Student: The target is a putative mitogen-activated protein kinase kinase kinase 7-like protein from Sycon ciliatum.

Target sequence: MTRGVGTLRWKSPESVRGEHYNEKADIYSYGVVLWEIFTRQTPYGHLKRETDVEKAIENGHQLPIPPAMPYDYRHLVEACLRPKAANRPCFSDILHDLEVQQVNA

Starting nanobody, numbered sequentially: QVQLVESGGGLVQAGGSLRLSCAASGSIDNIIIMGWYRQAPGKQRELVAAIVRNYPPAYADSVKGRFTLSRDNAKNTVYLQMNSLKPEDTAVYYCNVFAGSFYWGQGTQVTVSS

Computed backbone of the complex, before any changes:
């Protein structure tokens, strides 16, 4: 997704700051979607103003991860949501982990 | 470099049904999420349903039991069967795919009249 209404809550911190970004920004967004799929909640849903959402993302506020999230799922979410893009897994790492841990053809 | 083509939206009366389709093409070999979000005017975009590779389909609580997500892997198409539609289901529905990058469709309008 490029620019458009309603995409802010999925943006990486570097994207919100207007910095140059690469594929790692989309890895962050993947982490947000995994979080949504498990929790069925809107990212930063308690923040109604977009400027508050921007500040939370820029400041590295973590989405709250419920204790019920399974360990392997939680680990993946946390890794994708790391504030520094360089510390996030690349897509090939994610594919490999999915193939090793559970495979559904 | 994934292209998404959405179809199936429209106007329907409450209690009715619609079936949305999202066909993916291009560099599609490594798709690990396919699903649907929706956004009503003045509201936040919200998850409706998604299939994540290696996990069962997930549904928003508001649609569980009424909507069914299915995938045709041969066509790289995901379908959202929407039954027992309510006026609060009125929104633009967006297809979403993750395959190393996120891809969003242009959206298809669903309008449920009372």
């Amino acid at each position: 997704m490029t620019r458009g209404v309603g995409t802010l809550r999925w943006k990486s911190p570097e994207s919100v700051r207007g910095e140059h970004y690469n594929e790692k920004a989309d890895i962050y967004s993947y982490g947000v979607v995994l979080w949504e799929i498990f929790t069925r909640q809107t990212p930063y849903g308690h923040l109604k103003r977009e400027t508050d959402v921007e500040k939370a993302i820029e400041n590295g506020h973590q989405l709250p991860i419920p204790p019920a999230m399974p360990y392997d799922y939680r680990h993946l979410v946390e890794a994708c949501l790391r504030p520094k893009a360089a510390n996030r897994p690349c897509f090939s790492d994610i594919l490999h982990d999915l193939e090793v841990q559970q495979v559904n053809a | 470099q994934v292209q998404l083509v959405e179809s199936g939206g429209g106007l329907v009366q409450a209690g009715g049904s619609l079936r949305l389709s999202c066909a993916a093409s291009g560099s599609i070999d490594n798709i690990i999420i396919m699903g649907w979000y929706r956004q009503a005017p003045g509201k936040q975009r919200e998850l409706v349903a998604a299939i994540v590779r290696n996990y069962p389909p997930a549904y928003a609580d508001s649609v569980k039991g009424r909507f069914t997500l299915s995938r045709d892997n041969a066509k790289n198409t995901v379908y959202l069967q929407m039954n027992s539609l309510k006026p609060e289901d009125t929104a633009v529905y967006y297809c979403n795919v993750f395959a190393g990058s996120f891809y969003w469709g242009q959206g298809t309008q669903v309008t449920v009249s009372s």

Tutor: The structures and binding changes discussed here are computational predictions, not experimental observations.

Student: What does Gly100Leu do in the nanobody's CDR3?

Tutor: It is predicted to be deleterious. Gly100 only grazes the target's Asp26, Ile27 and Phe91, and the leucine mutant has no reliable modelled pose. The loop may lack room for a side chain here, or may need glycine's flexibility.

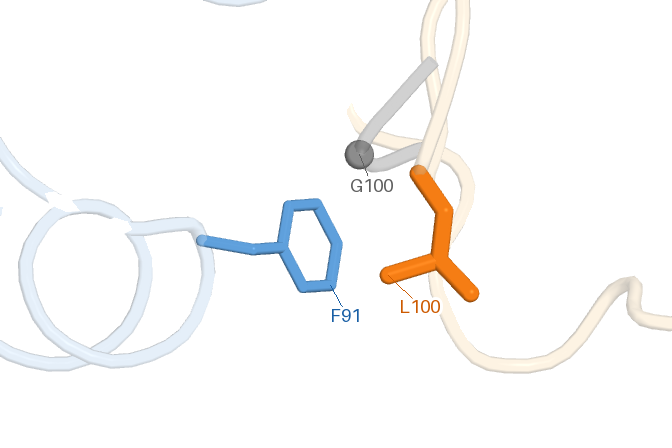
Gly100Leu near target Phe91, with the old residue in gray, the new one in orange and target residues in blue. The close-ups each come from a single predicted structure, whose polar contacts are dashed; some don't hold up in repeat predictions, and the text doesn't count them.

Student: And Phe98Ile, in the same loop?

Tutor: Predicted affinity falls. The binder's Phe98 lies against the target's Asp26, Tyr30 and Phe91. The mutant's placement is uncertain, but a shorter, branched side chain probably cannot replace a flat ring among aromatic neighbors.

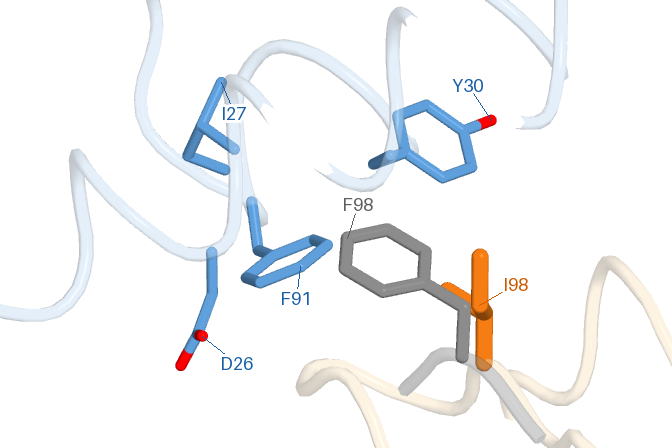
Phe98Ile with target Asp26, Ile27, Tyr30 and Phe91.

Student: What about Phe98Leu?

Tutor: That is computed to be unfavorable, again without a dependable pose. Leucine is hydrophobic too and branches farther from the backbone, so the ring's size and shape seem to matter beyond its greasiness.

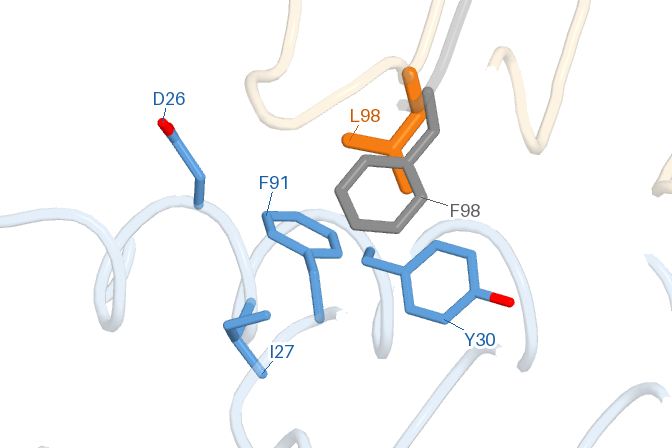
Phe98Leu with target Asp26, Ile27, Tyr30 and Phe91.

Student: How does Ile32Phe fare in CDR1?

Tutor: Predicted affinity decreases. Ile32 nestles against Tyr30, Phe91 and Leu98, a hydrophobic patch on the target's helices. A rigid ring may be too bulky there, though the mutant's position is too uncertain to show a clash.

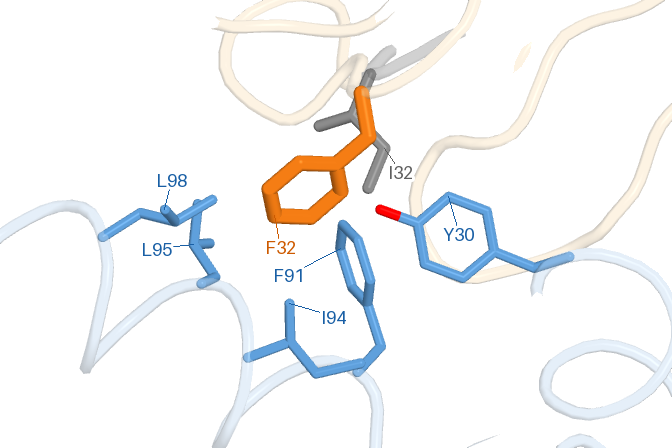
Ile32Phe with target Tyr30, Phe91, Ile94, Leu95 and Leu98.

Student: Suppose Ile32Tyr comes with Phe98Trp?

Tutor: The pair is predicted to be deleterious. Both original residues touch the target's Tyr30 and Phe91, so enlarging both could crowd one surface. No trustworthy pose emerges, and neither substitution can be blamed individually.

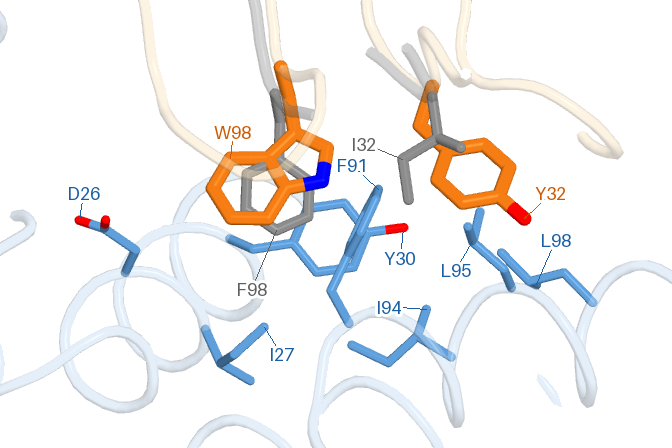
Ile32Tyr and Phe98Trp with target residues including Tyr30, Phe91 and Leu98.

Student: And Ala50Val with Phe98Met?

Tutor: Predicted affinity falls. Ala50, in CDR2, meets the target's Ile37, and valine adds bulk there, while methionine replaces the CDR3 ring with a flexible chain. Either could cost something, and the mutant's arrangement is unresolved.

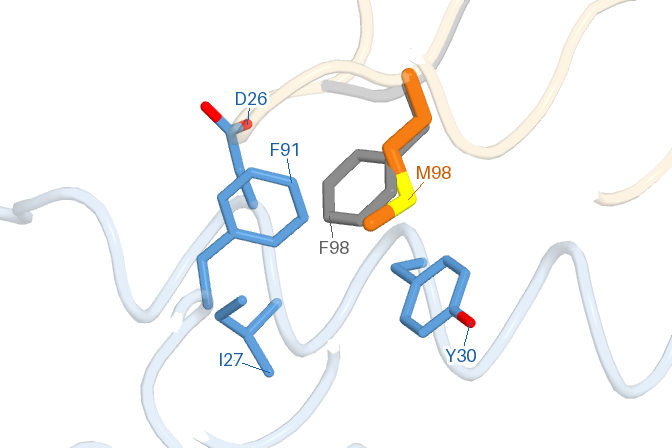
Phe98Met, laid onto the parent's pose, with target Asp26, Tyr30 and Phe91.

Student: What happens with Arg53Gln and Gly100Asp?

Tutor: Together they are computed to be unfavorable. Arg53 in CDR2 forms a salt bridge with the target's Glu99, which neutral glutamine cannot do. Aspartate would meanwhile bring negative charge near the target's Asp26. Both explanations are tentative, as the mutant cannot be placed with confidence.

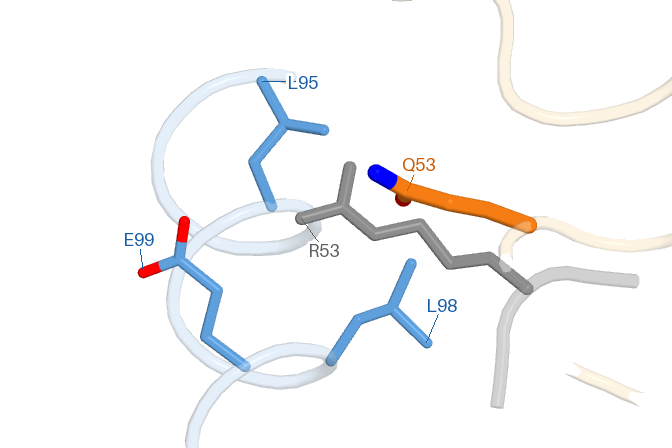
Arg53Gln with target Leu95, Leu98 and Glu99.

Student: How about Ala58Leu, in CDR2?

Tutor: Predicted affinity decreases. Ala58 just brushes the target's Ile37. The mutant gives no clear pose, but what looks like a gap may be too small for leucine.

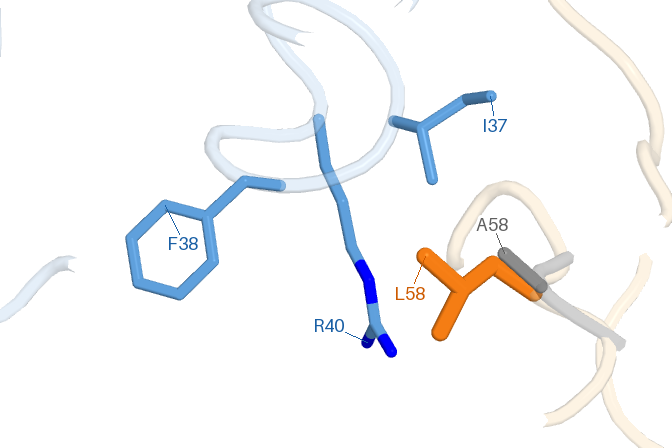
Ala58Leu with target Ile37, Phe38 and Arg40.

Student: What of Tyr55Lys with Phe98Arg?

Tutor: Predicted affinity falls sharply. Tyr55 in CDR2 rests against the target's Tyr73, so this mutant trades interface rings in both loops for flexible, charged chains. Burying charge against aromatic surfaces may be costly, but there is no firm pose and the effects cannot be separated.

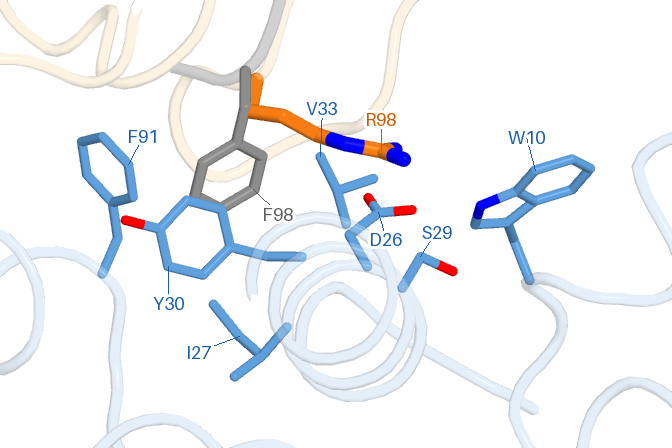
Phe98Arg with target residues including Asp26, Tyr30 and Phe91.

Student: And Asn54Gly, in CDR2?

Tutor: It is predicted to be beneficial, and this mutant becomes the parent. Asn54 hydrogen-bonds to the backbone of the target's Leu98 and touches its Gln102, whereas glycine makes no lasting contact. Elsewhere, the binder's Arg45 leaves target Trp10, and its Lys64 approaches the like-charged target Arg40. These contacts do not explain the gain. Perhaps glycine lets the loop turn with less strain.

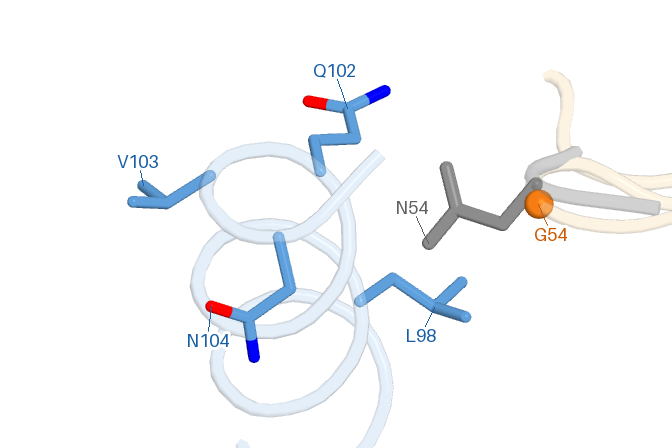
Asn54Gly with target Leu98, Gln102, Val103 and Asn104.

Student: On that parent, what does Tyr55Pro do?

Tutor: It is computed to be unfavorable. Proline loses the ring's contact with the target's Tyr73 and finds no replacement. The binder's Tyr37 gains contact with target Trp10, but its Ser101 loses a hydrogen bond to target Asp26, suggesting that the disturbance spreads across the interface.

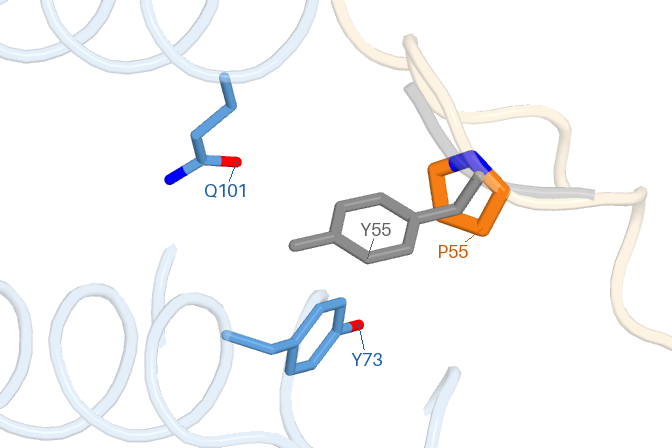
Tyr55Pro with target Tyr73 and Gln101.

Student: What about Ser101Asp, in CDR3?

Tutor: Predicted affinity decreases. Serine's hydrogen bond to the target's Asp26 gives way to two neighboring negative charges, which probably repel. The binder's Arg45 also loses its hydrogen bond to the backbone of target Val5.

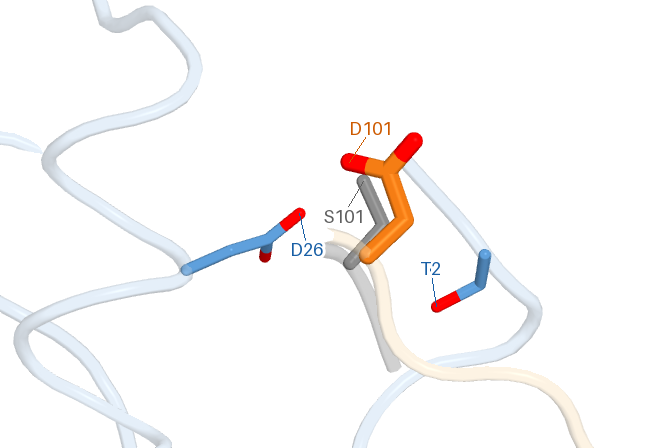
Ser101Asp with target Thr2 and Asp26.

Student: And Tyr55Met?

Tutor: That is predicted to be strongly deleterious. Methionine fails to hold the target's Tyr73, and the bond from binder Ser101 to target Asp26 disappears, despite some added packing elsewhere. Both methionine and proline lose the ring contact, which points to its value, but the contacts do not reveal why methionine fares so much worse.

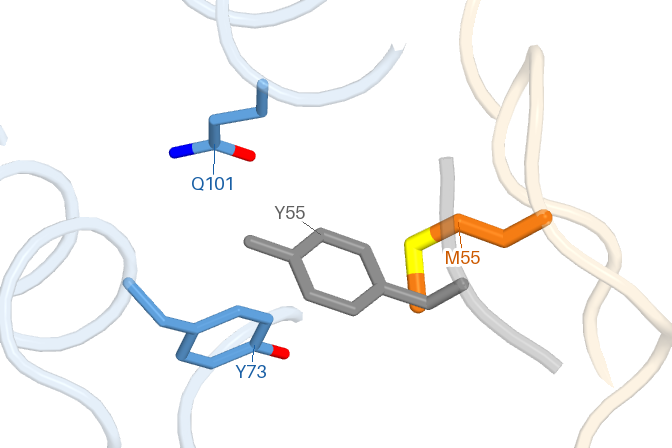
Tyr55Met with target Tyr73 and Gln101.

Student: How does Ile32Leu do?

Tutor: Predicted affinity rises, making this the new parent. Leucine keeps the contacts with the target's Tyr30, Phe91 and Leu98 and also reaches its Leu95, although binder Arg45 loses its bond to the target's Val5 backbone. Moving the branch outward seems to fit this patch better without adding the bulk of a ring.

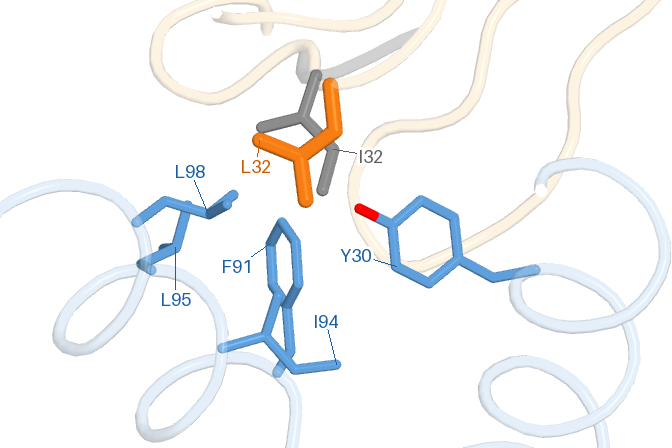
Ile32Leu with target Tyr30, Phe91, Ile94, Leu95 and Leu98.

Student: What if Phe98Leu is combined with Phe102Leu?

Tutor: The combination is computed to be unfavorable. The binder's Leu98 keeps target Tyr30 but loses Phe91. Its Leu102 abandons the target's Ser29, Tyr30 and Val33 for Trp10. The framework gains contacts while CDR1 and CDR2 shed some, as though the nanobody shifts without these rings. Phe102Leu's own share is unknown.

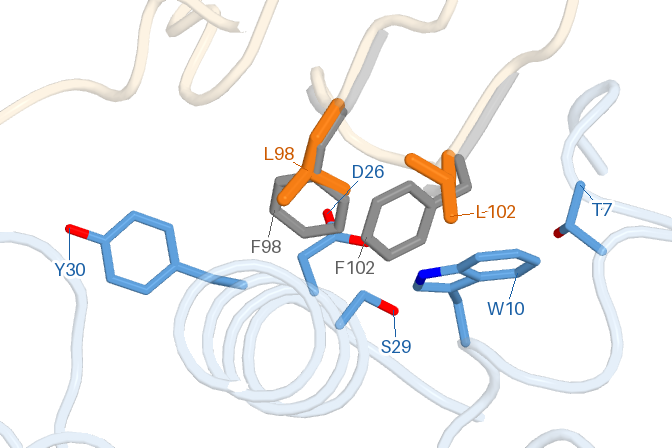
Phe102Leu and Phe98Leu, with the parent laid onto the new pose, near target Trp10, Ser29 and Tyr30.

Student: And Ala58Ser with Ser101Arg?

Tutor: Predicted affinity increases, and both pass into the parent. Ser58 turns a glancing contact into a hydrogen bond with the backbone of the target's Ile37, apparently suiting a spot where leucine does not. Arg101 gives up serine's hydrogen bond and lies against target Asp26. The opposite charges may help, though no salt bridge appears. Binder Arg45 also regains target Trp10. Neither substitution can take the credit alone.

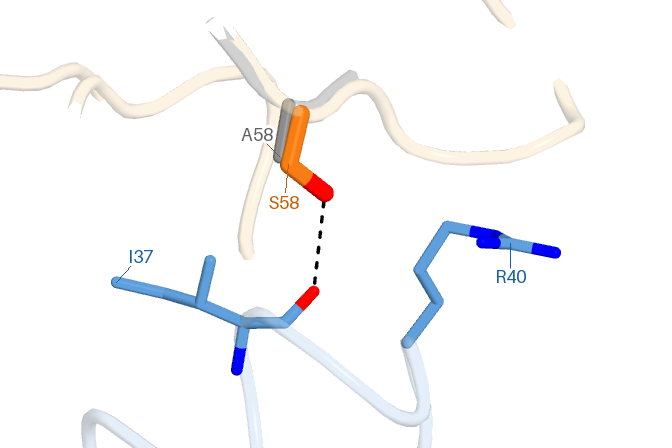
Ala58Ser with target Ile37 and Arg40.

Student: What does Gly54Asn do on this parent?

Tutor: Predicted affinity falls, so glycine stays. Asparagine restores the hydrogen bond to the backbone of target Leu98, and binder Arg101 now forms a salt bridge with target Asp26, which binder Phe98 also touches. Binder Lys64 again nears target Arg40, but it does so in the favorable Asn54Gly mutant too. The contacts leave the loss unexplained, yet both comparisons favor glycine.

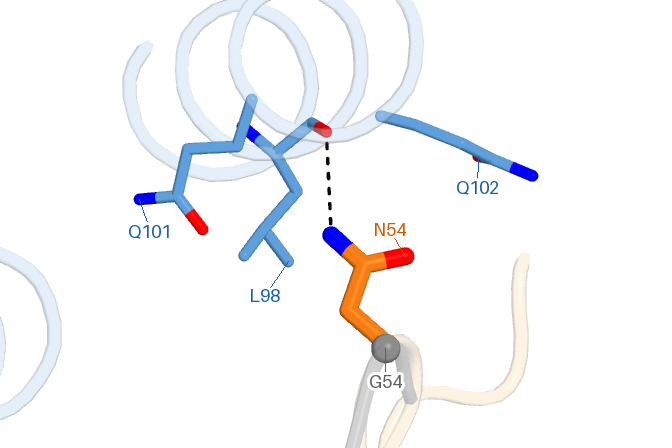
Gly54Asn with target Leu98, Gln101 and Gln102.

Student: Which design is best overall?

Tutor: The one carrying Ile32Leu, Asn54Gly, Ala58Ser and Ser101Arg. Its predicted affinity is far above the starting design's, and its interface is modelled with confidence.

Final sequence: QVQLVESGGGLVQAGGSLRLSCAASGSIDNILIMGWYRQAPGKQRELVAAIVRGYPPSYADSVKGRFTLSRDNAKNTVYLQMNSLKPEDTAVYYCNVFAGRFYWGQGTQVTVSS

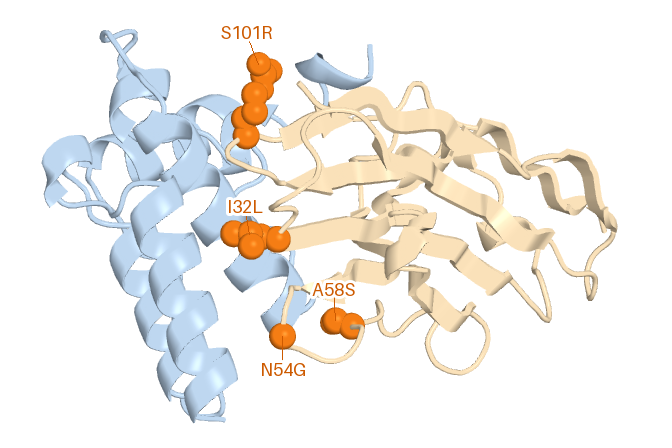
The final complex, with the target pale blue, the binder pale orange and the changed side chains as orange spheres.

Student: So what does this target want from a binder?

Tutor: The predictions favor well-fitted hydrophobic side chains against its helices. Leucine at binder position 32 covers the target's Tyr30, Phe91, Leu95 and Leu98. They also favor keeping the binder's rings: Phe98 against target Tyr30 and Phe91, Tyr55 against target Tyr73 and, less certainly, Phe102 against target Tyr30 and Val33. The binder's Ile33, Leu47, Ala50 and Val52 surround target Ile37, while its Tyr37 and Asp61 make polar links to target Glu36 and Arg40.

Glycine is preferred at binder position 54, as is the pairing of a small polar serine at 58 with arginine at 101. The predictions argue against a ring at binder position 32, leucine at 58 or 100, non-aromatic replacements at 55 or 98, and negative charge facing the target's Asp26.